The target is a nucleotidyltransferase from Campylobacterota.

Target sequence: MDKTTLLLKLKALQPIYQKEGVLLLGIFGSYARGEEKEMSDIDILIETTPQFLKTYKGFRAFSKLDEMKEELEKIFQKNIDFVDKEGLKQHNNSYILENTLYVS

Starting nanobody, numbered sequentially along the chain: QVQLVESGGGLVQAGGSLRLSCAASGFSLRLANNAWFRRAPGKEREFVAAISANRFIIFYTDSVKGRFTISRDHAKNTVSLQMNSLRPEDTAVYYCATELLSTGREYWGQGTRVTVSA

Structure prediction before any mutation:
């Protein structure tokens, strides 16, 4: 599965996760660079809404994201890593932001 | 012995800044999710900010977003909360909390008091 197909599938999934307060923004890592191998993780940049934290308070927010990650792992049959846009900004990690392919 | 010790609280005027620190002993913070909670007088404890074990997921409650920053110092095994543009409604006892990934067990500090005067 190449990056173009991956992005189309993520776009189709966006409404499901957005309803829960999670936006699937794009991909980075080996899939975004076209360097993926069979064992490669799918690295997804996400953003959460204020409603997500009202619904899933405290540490529950982390367990809910893990549930969503597991759902996507079943769909793609690949390991999924989530990275939050807010977390990247605060750790000054511009590499991921500069190398992200966004879902249009 | 798992232990969390907060420091950095105090009295500050509105618009000012404080940096809270939470020193962890008996485990590595890299193996845990970390959070700050607060309890204002007469209110229930509320979530403030959290950072995942791998540090790539960070949450803030709406009322502090853009003003507070959670961070970790791996060398010192501490988690910090930088609080800028403080408001009187930020007055509370602030608690450091951790959730060990291996067990799901939660640990809490004793709290540090922050008072923001008008």
């Amino acid at each position: 599965m190449d990056k173009t197909t991956l992005l189309l599938k993520l776009k189709a999934l966006q409404p499901i996760y957005q309803k829960e307060g999670v936006l699937l923004l794009g991909i980075f890592g080996s899939y975004a660079r076209g360097e993926e191998k069979e064992m490669s993780d799918i690295d997804i940049l996400i953003e959460t809404t204020p409603q997500f934290l009202k619904t899933y308070k405290g540490f529950r927010a982390f367990s809910k994201l893990d549930e969503m990650k597991e759902e996507l792992e079943k769909i793609f049959q690949k390991n999924i890593d989530f990275v939050d846009k807010e977390g990247l900004k605060q750790h000054n990690n511009s590499y991921i932001l500069e190398n992200t392919l966004y879902v249009s | 012995q798992v232990q969390l010790v907060e420091s950095g609280g105090g009295l500050v005027q509105a618009g000012g800044s404080l940096r809270l620190s939470c020193a962890a002993s008996g485990f590595s913070l890299r193996l845990a999710n970390n959070a700050w909670f607060r309890r204002a007088p007469g209110k229930e404890r509320e979530f403030v900010a959290a950072i995942s074990a791998n540090r790539f997921i960070i949450f803030y409650t709406d009322s502090v977003k853009g003003r507070f920053t959670i961070s970790r110092d791996h060398a010192k095994n501490t988690v910090s909360l930088q609080m800028n543009s403080l408001r009187p409604e930020d007055t509370a006892v602030y608690y450091c909390a951790t959730e060990l990934l291996s067990t799901g067990r939660e640990y809490w500090g004793q709290g540090t008091r922050v008072t923001v005067s008008a």

Every structure and binding outcome here is computed rather than measured.

## Binder Ile51

Is a colleague right to expect that I51T weakens binding? No, predicted binding is comparable. Either side chain at this CDR2 position only grazes target Phe62. New contacts from binder Thr69 and Ile70 to target Gln90 bring no clear benefit, so the starting design remains the baseline.

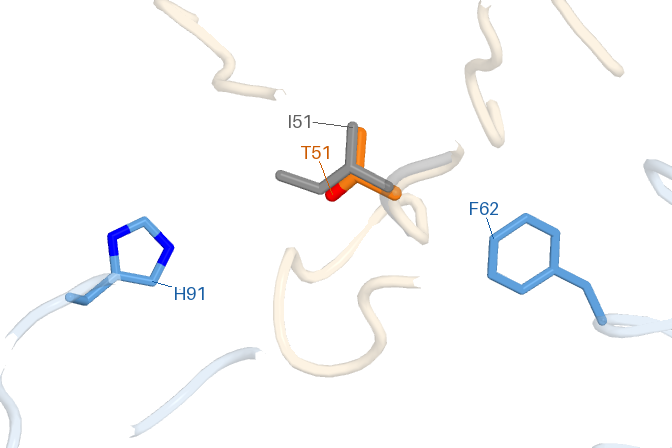
I51T near target Phe62 and His91, with the old side chain gray, the new one orange and target residues blue. The close-ups each come from a single predicted structure, whose polar contacts are dashed; some don't hold up in repeat predictions, and the text doesn't count them.

## Binder Phe59

With F59Y in CDR2, would the complex be more or less stable? Less stable, as modelled. Phenylalanine nestles among target Thr48, Phe52, Leu53, Ala61, Phe62 and Leu65. Tyrosine hydrogen-bonds to the target's Gly58 backbone but loses Thr48, Phe52 and Leu65, suggesting that this largely nonpolar pocket accommodates a hydroxyl poorly.

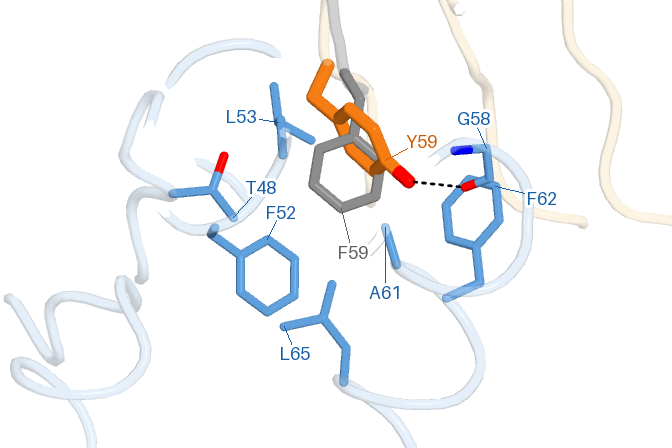
F59Y among target Phe52, Leu53, Gly58 and Phe62.

## Binder Phe56

Does F56Y disrupt association? No, predicted association is unaffected. This CDR2 residue keeps its packing against target Val83 and its backbone hydrogen bond to Asp84. Tyrosine also reaches target Leu88 and His91, without evident advantage.

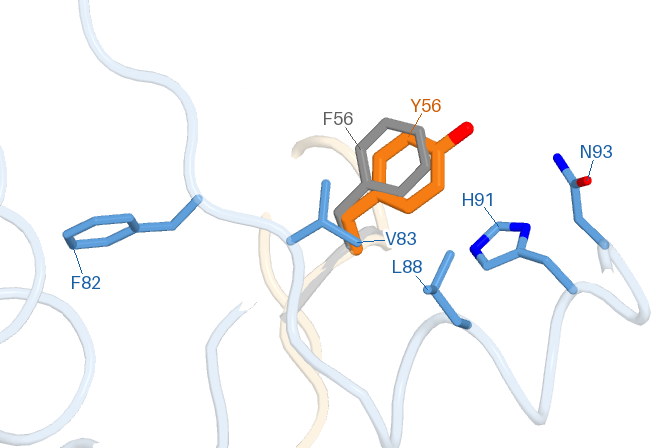
F56Y beside target Val83, Leu88 and His91.

## Binder Ser52 and Glu106

Would S52Y+E106L tighten or loosen the grip? It is predicted to loosen it greatly. In CDR2, Tyr52 keeps target Phe62 and adds a hydrogen bond to Asp66, while CDR3 position 106 still meets target Phe59. However, binder Phe56 and Ile57 both lose target Val83. The larger ring may displace CDR2, but neither mutation is tested alone.

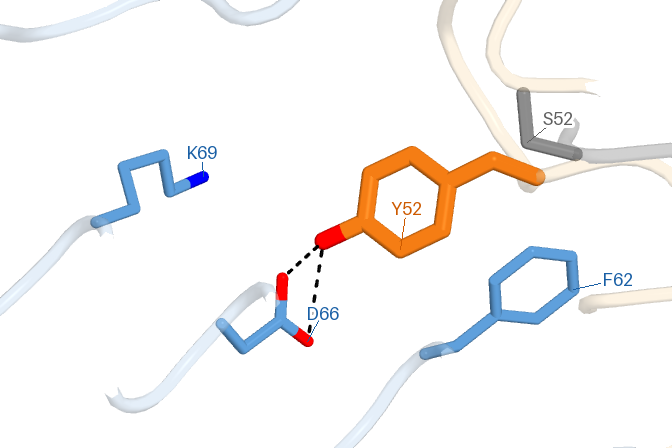
S52Y near target Phe62, Asp66 and Lys69.

## Binder Ala35

Would A35Y be a gain or a loss for binding? A predicted loss. This CDR1 alanine touches target Phe59, and tyrosine extends to Gly58 and Phe62 as well. Binder Asn33 and Ala97 lose target Phe59 while binder Phe37 and Trp108 pick it up, so the bulk seems to rearrange a snug fit.

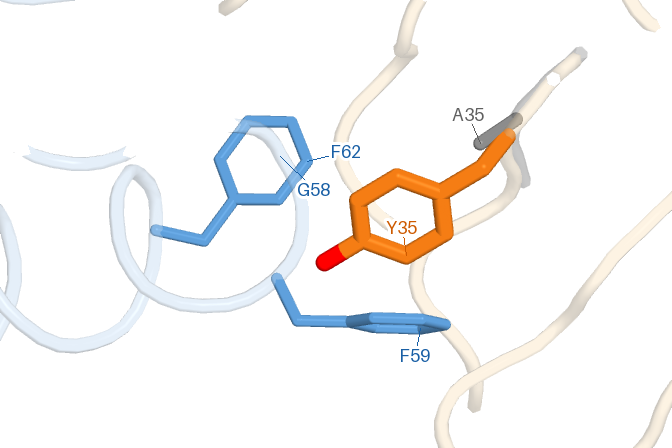
A35Y against target Gly58, Phe59 and Phe62.

## Binder Phe56 again

Is binding enhanced by F56K? Yes, the prediction improves, and this mutant becomes the baseline. Lysine preserves the contacts with target Val83 and Asp84 and adds a salt bridge to Asp81. Its hydrocarbon stem probably replaces the ring's packing while its charged tip pairs with the acid.

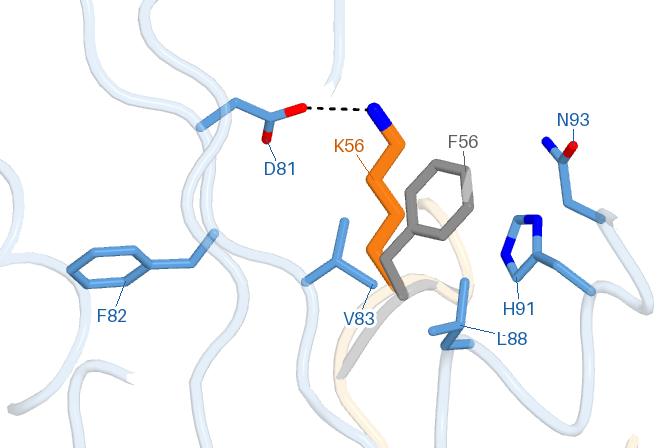
F56K beside target Asp81 and Val83.

## Binder Ile57

Is a colleague right that I57F binds more poorly than the baseline? Yes, predicted binding is far weaker. This CDR2 isoleucine lies against target Phe62, Leu65, Phe82, Val83 and Asp84. Phenylalanine trades Val83 for target Ile46, while binder Ile58 loses target Gly87 and binder Phe59 loses target Phe52. The ring likely pushes its neighbors out of place.

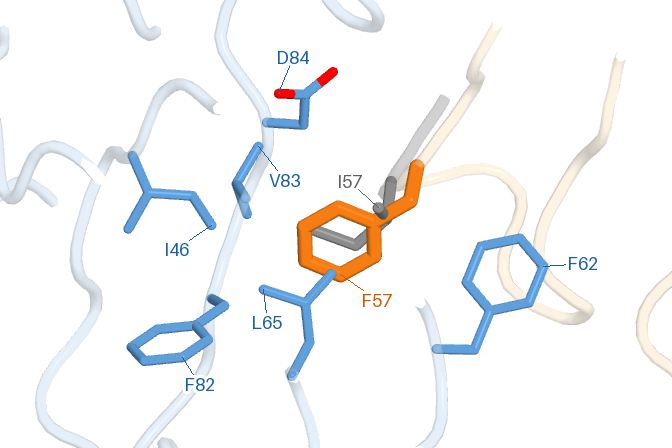
I57F among target Ile46, Phe62, Leu65 and Val83.

## Binder Lys56

Would K56G make the complex more or less stable? Much less stable, by prediction. The backbone hydrogen bond to target Asp84 survives, but the Asp81 salt bridge and Val83 packing disappear. Glycine may also leave CDR2 too flexible.

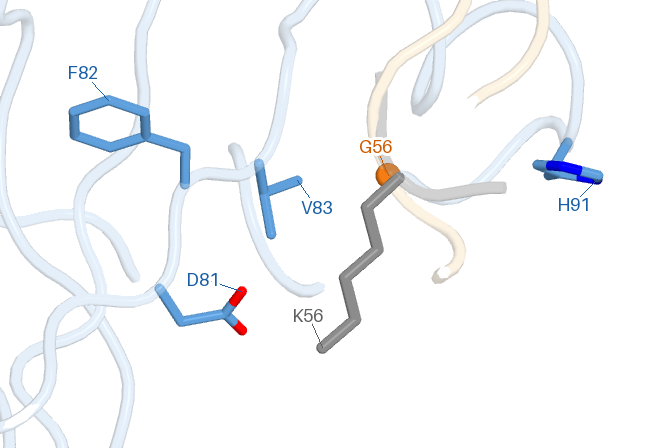
K56G near target Asp81 and Val83.

## Binder Asn33

Does N33L disrupt association? Yes, modelled association suffers severely. Both side chains touch target Phe59 and Phe62 from CDR1, so the contacts do not explain the drop. Aromatic neighbors are no guarantee that a greasier residue will help.

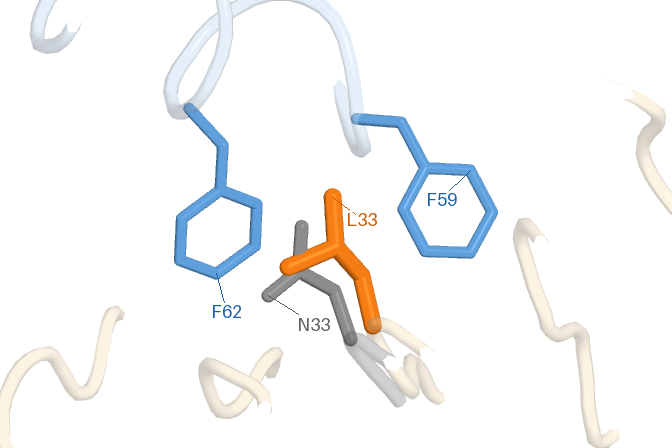
N33L against target Phe59 and Phe62.

## Binder Ile51 and Ile57

Would I51F+I57F tighten or loosen the grip? The computed grip is far looser. Phe51 only brushes target Phe62 and His91. Phe57 again swaps target Val83 for Ile46, and binder Phe59 again loses target Phe52. Since I57F alone is very damaging, it could account for this result.

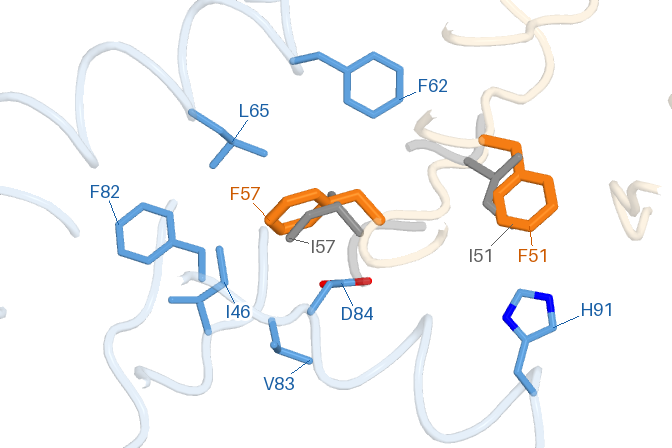
I51F+I57F with target Ile46, Phe62, Val83 and His91.

## Binder Asn33 again

Is N33Y a gain or a loss? A loss in predicted binding. Tyrosine retains target Phe59 and Phe62 and adds a hydrogen bond to Asp66, leaving the cause unclear. Taken with N33L, this suggests a preference for a compact polar side chain.

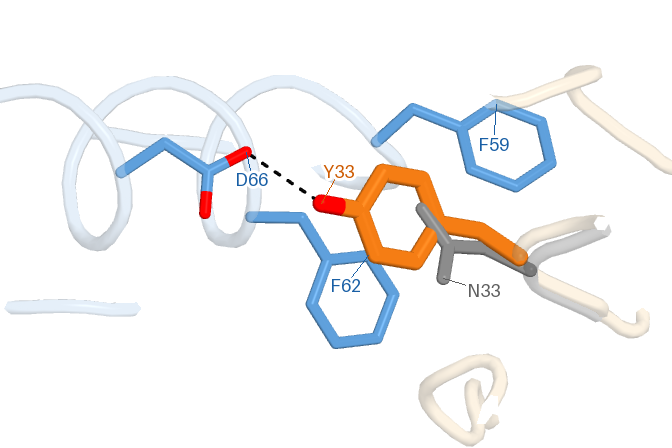
N33Y near target Phe59, Phe62 and Asp66.

## Binder Asn54 and Ala97

Does N54D+A97D enhance binding? No, expected binding is diminished. In CDR2, Asn54 scarcely reaches target Asp81, and aspartate puts a like charge close to it. In CDR3, Asp97 sets a charge against target Phe59 where alanine offers a methyl group. Either could be costly, and their effects cannot be separated.

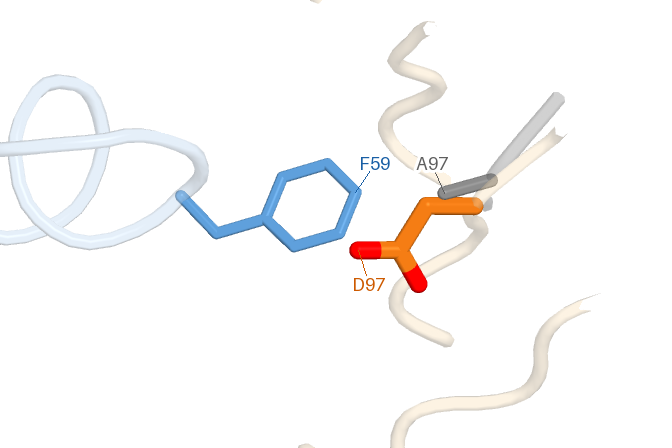
A97D against target Phe59.

## Binder Ile57 again

A colleague suspects that I57L weakens binding; does it? Yes, the prediction agrees. Leucine keeps most of isoleucine's partners but loses target Leu65, and binder Phe59 loses target Phe52. Since the two side chains are the same size, branching appears to matter.

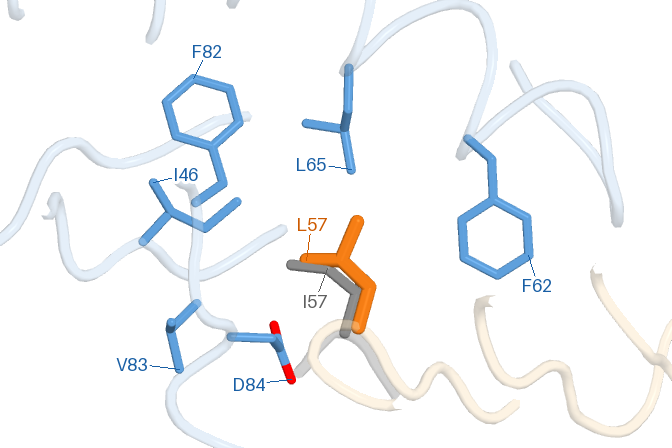
I57L among target Phe62, Leu65, Phe82 and Val83.

## Binder Ala50

With A50W, is the complex more or less stable? It is predicted to be far less stable. This CDR2 alanine sits against target Phe62. The mutant cannot be placed reliably on the target, so its contacts are unknown, though tryptophan plausibly lacks room.

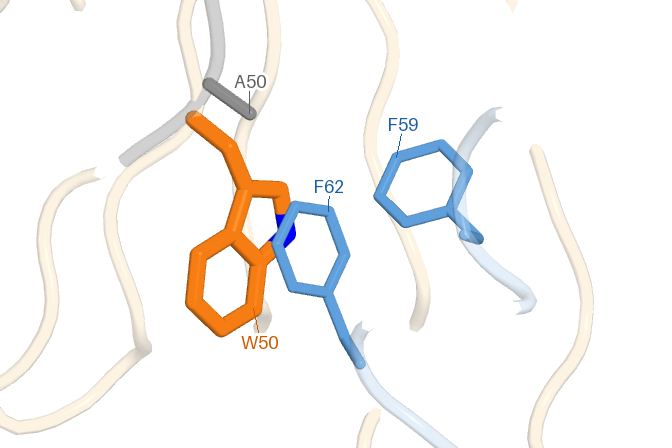
A50W with target Phe59 and Phe62.

## Binder Arg55 and Lys56

Does R55E+K56Y disrupt association? No, predicted association is promoted, and this CDR2 pair enters the baseline. Position 55 keeps its backbone hydrogen bond to target His91 but stops packing against it. Tyr56 gives up the salt bridge to target Asp81, keeps Val83 and Asp84, and gains His91.

This mutant differs from the neutral F56Y mutant only by R55E, which points to glutamate as the source of the gain, although the contacts do not show why.

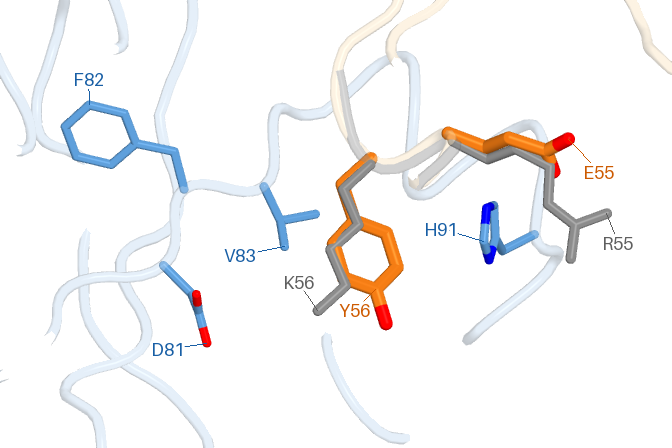
R55E+K56Y beside target Asp81, Val83 and His91.

## Binder Ser52

Would S52R tighten or loosen the grip? Loosen it, according to the prediction. Arginine keeps target Phe62, hydrogen-bonds to its backbone and forms a salt bridge with Asp66. Yet binder Ile57 loses target Phe82 and Val83, and binder Ile58 loses its backbone hydrogen bond to target Asp84. As with Tyr52, reaching Asp66 may unseat CDR2.

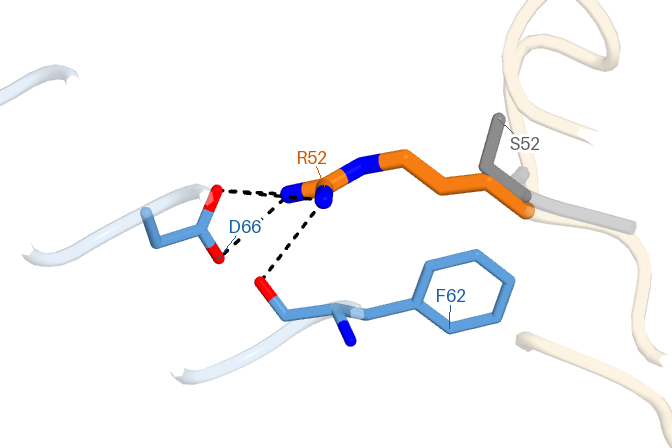
S52R near target Phe62 and Asp66.

## Binder Ile58

Would I58Y be a gain or a loss? A predicted gain, and it joins the baseline. Both CDR2 residues contact target Asp84, Glu86, Gly87 and Gln90. Nearby, binder Tyr56 gains target Asp81 and binder Ile57 gains target Ile46, while framework contacts to target Glu86 and Gln90 are lost. The benefit may come from better seating of the loop.

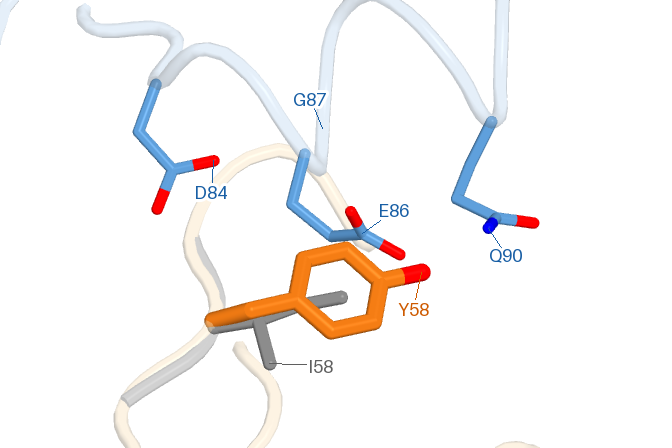
I58Y against target Asp84, Glu86, Gly87 and Gln90.

## Binder Glu55

Is binding enhanced by E55D? No, modelled binding is diminished. In this baseline, Glu55 both touches target His91 and makes a backbone hydrogen bond to it, whereas aspartate holds no lasting contact. Binder Tyr58 picks up His91, but binder Tyr56 loses it and target Asp81. Negative charge alone seems insufficient without glutamate's length.

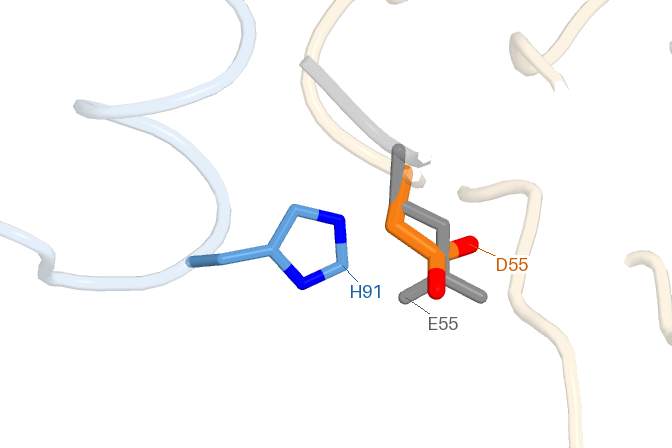
E55D near target His91.

## Binder Glu99

Is a colleague right that E99N binds more poorly? No, predicted binding is comparable, and the baseline stands. Both side chains rest against target Phe59 from CDR3, so the charge appears dispensable.

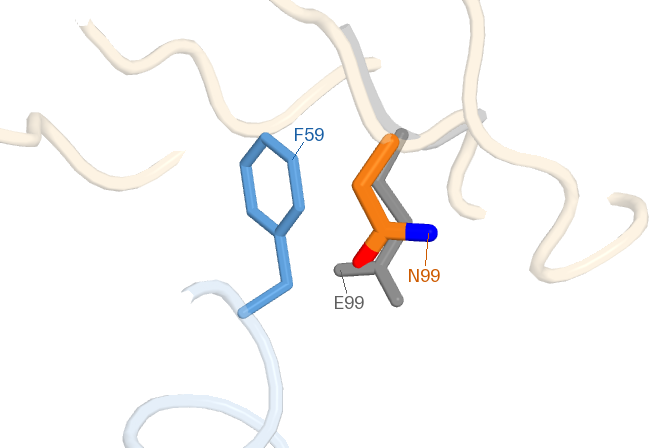
E99N against target Phe59.

## What the predictions favor

The best design carries R55E+F56Y+I58Y relative to the start and is predicted to bind far better, with a confidently modelled interface.

Its sequence: QVQLVESGGGLVQAGGSLRLSCAASGFSLRLANNAWFRRAPGKEREFVAAISANEYIYFYTDSVKGRFTISRDHAKNTVSLQMNSLRPEDTAVYYCATELLSTGREYWGQGTRVTVSA

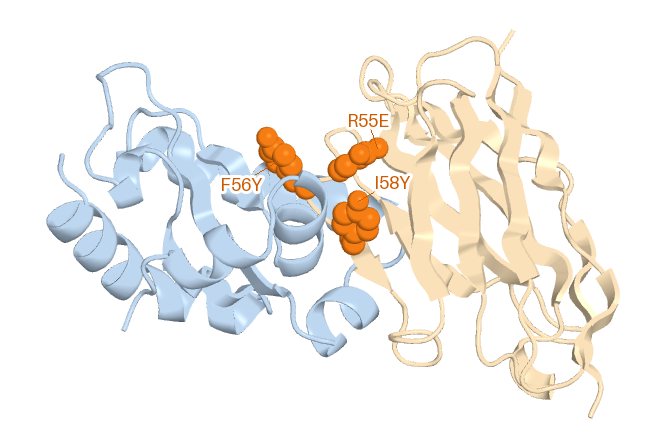
The final complex, with the target pale blue, the binder pale orange and the side chains of R55E+F56Y+I58Y as orange spheres.

CDR2 carries most of the modelled interface. The predictions favor binder Ile57 and Phe59 against the hydrophobic surface around target Phe62 and Leu65, where even close substitutes fare worse. On either side of Ile57, binder positions 56 and 58 make backbone hydrogen bonds to target Asp84. Tyrosine is preferred at 58, while 56 needs a side chain that reaches target Val83: lysine outperforms the aromatics beside Arg55, and tyrosine with Glu55 is the best pairing tried.

Around target Phe59 and Phe62, the predictions favor keeping binder Asn33, Ala35, Ala50, Ser52 and probably Ala97 compact and uncharged. They argue against glycine at 56, aspartate at 55, and larger side chains that add a hydrogen bond or salt bridge at the expense of existing CDR2 packing.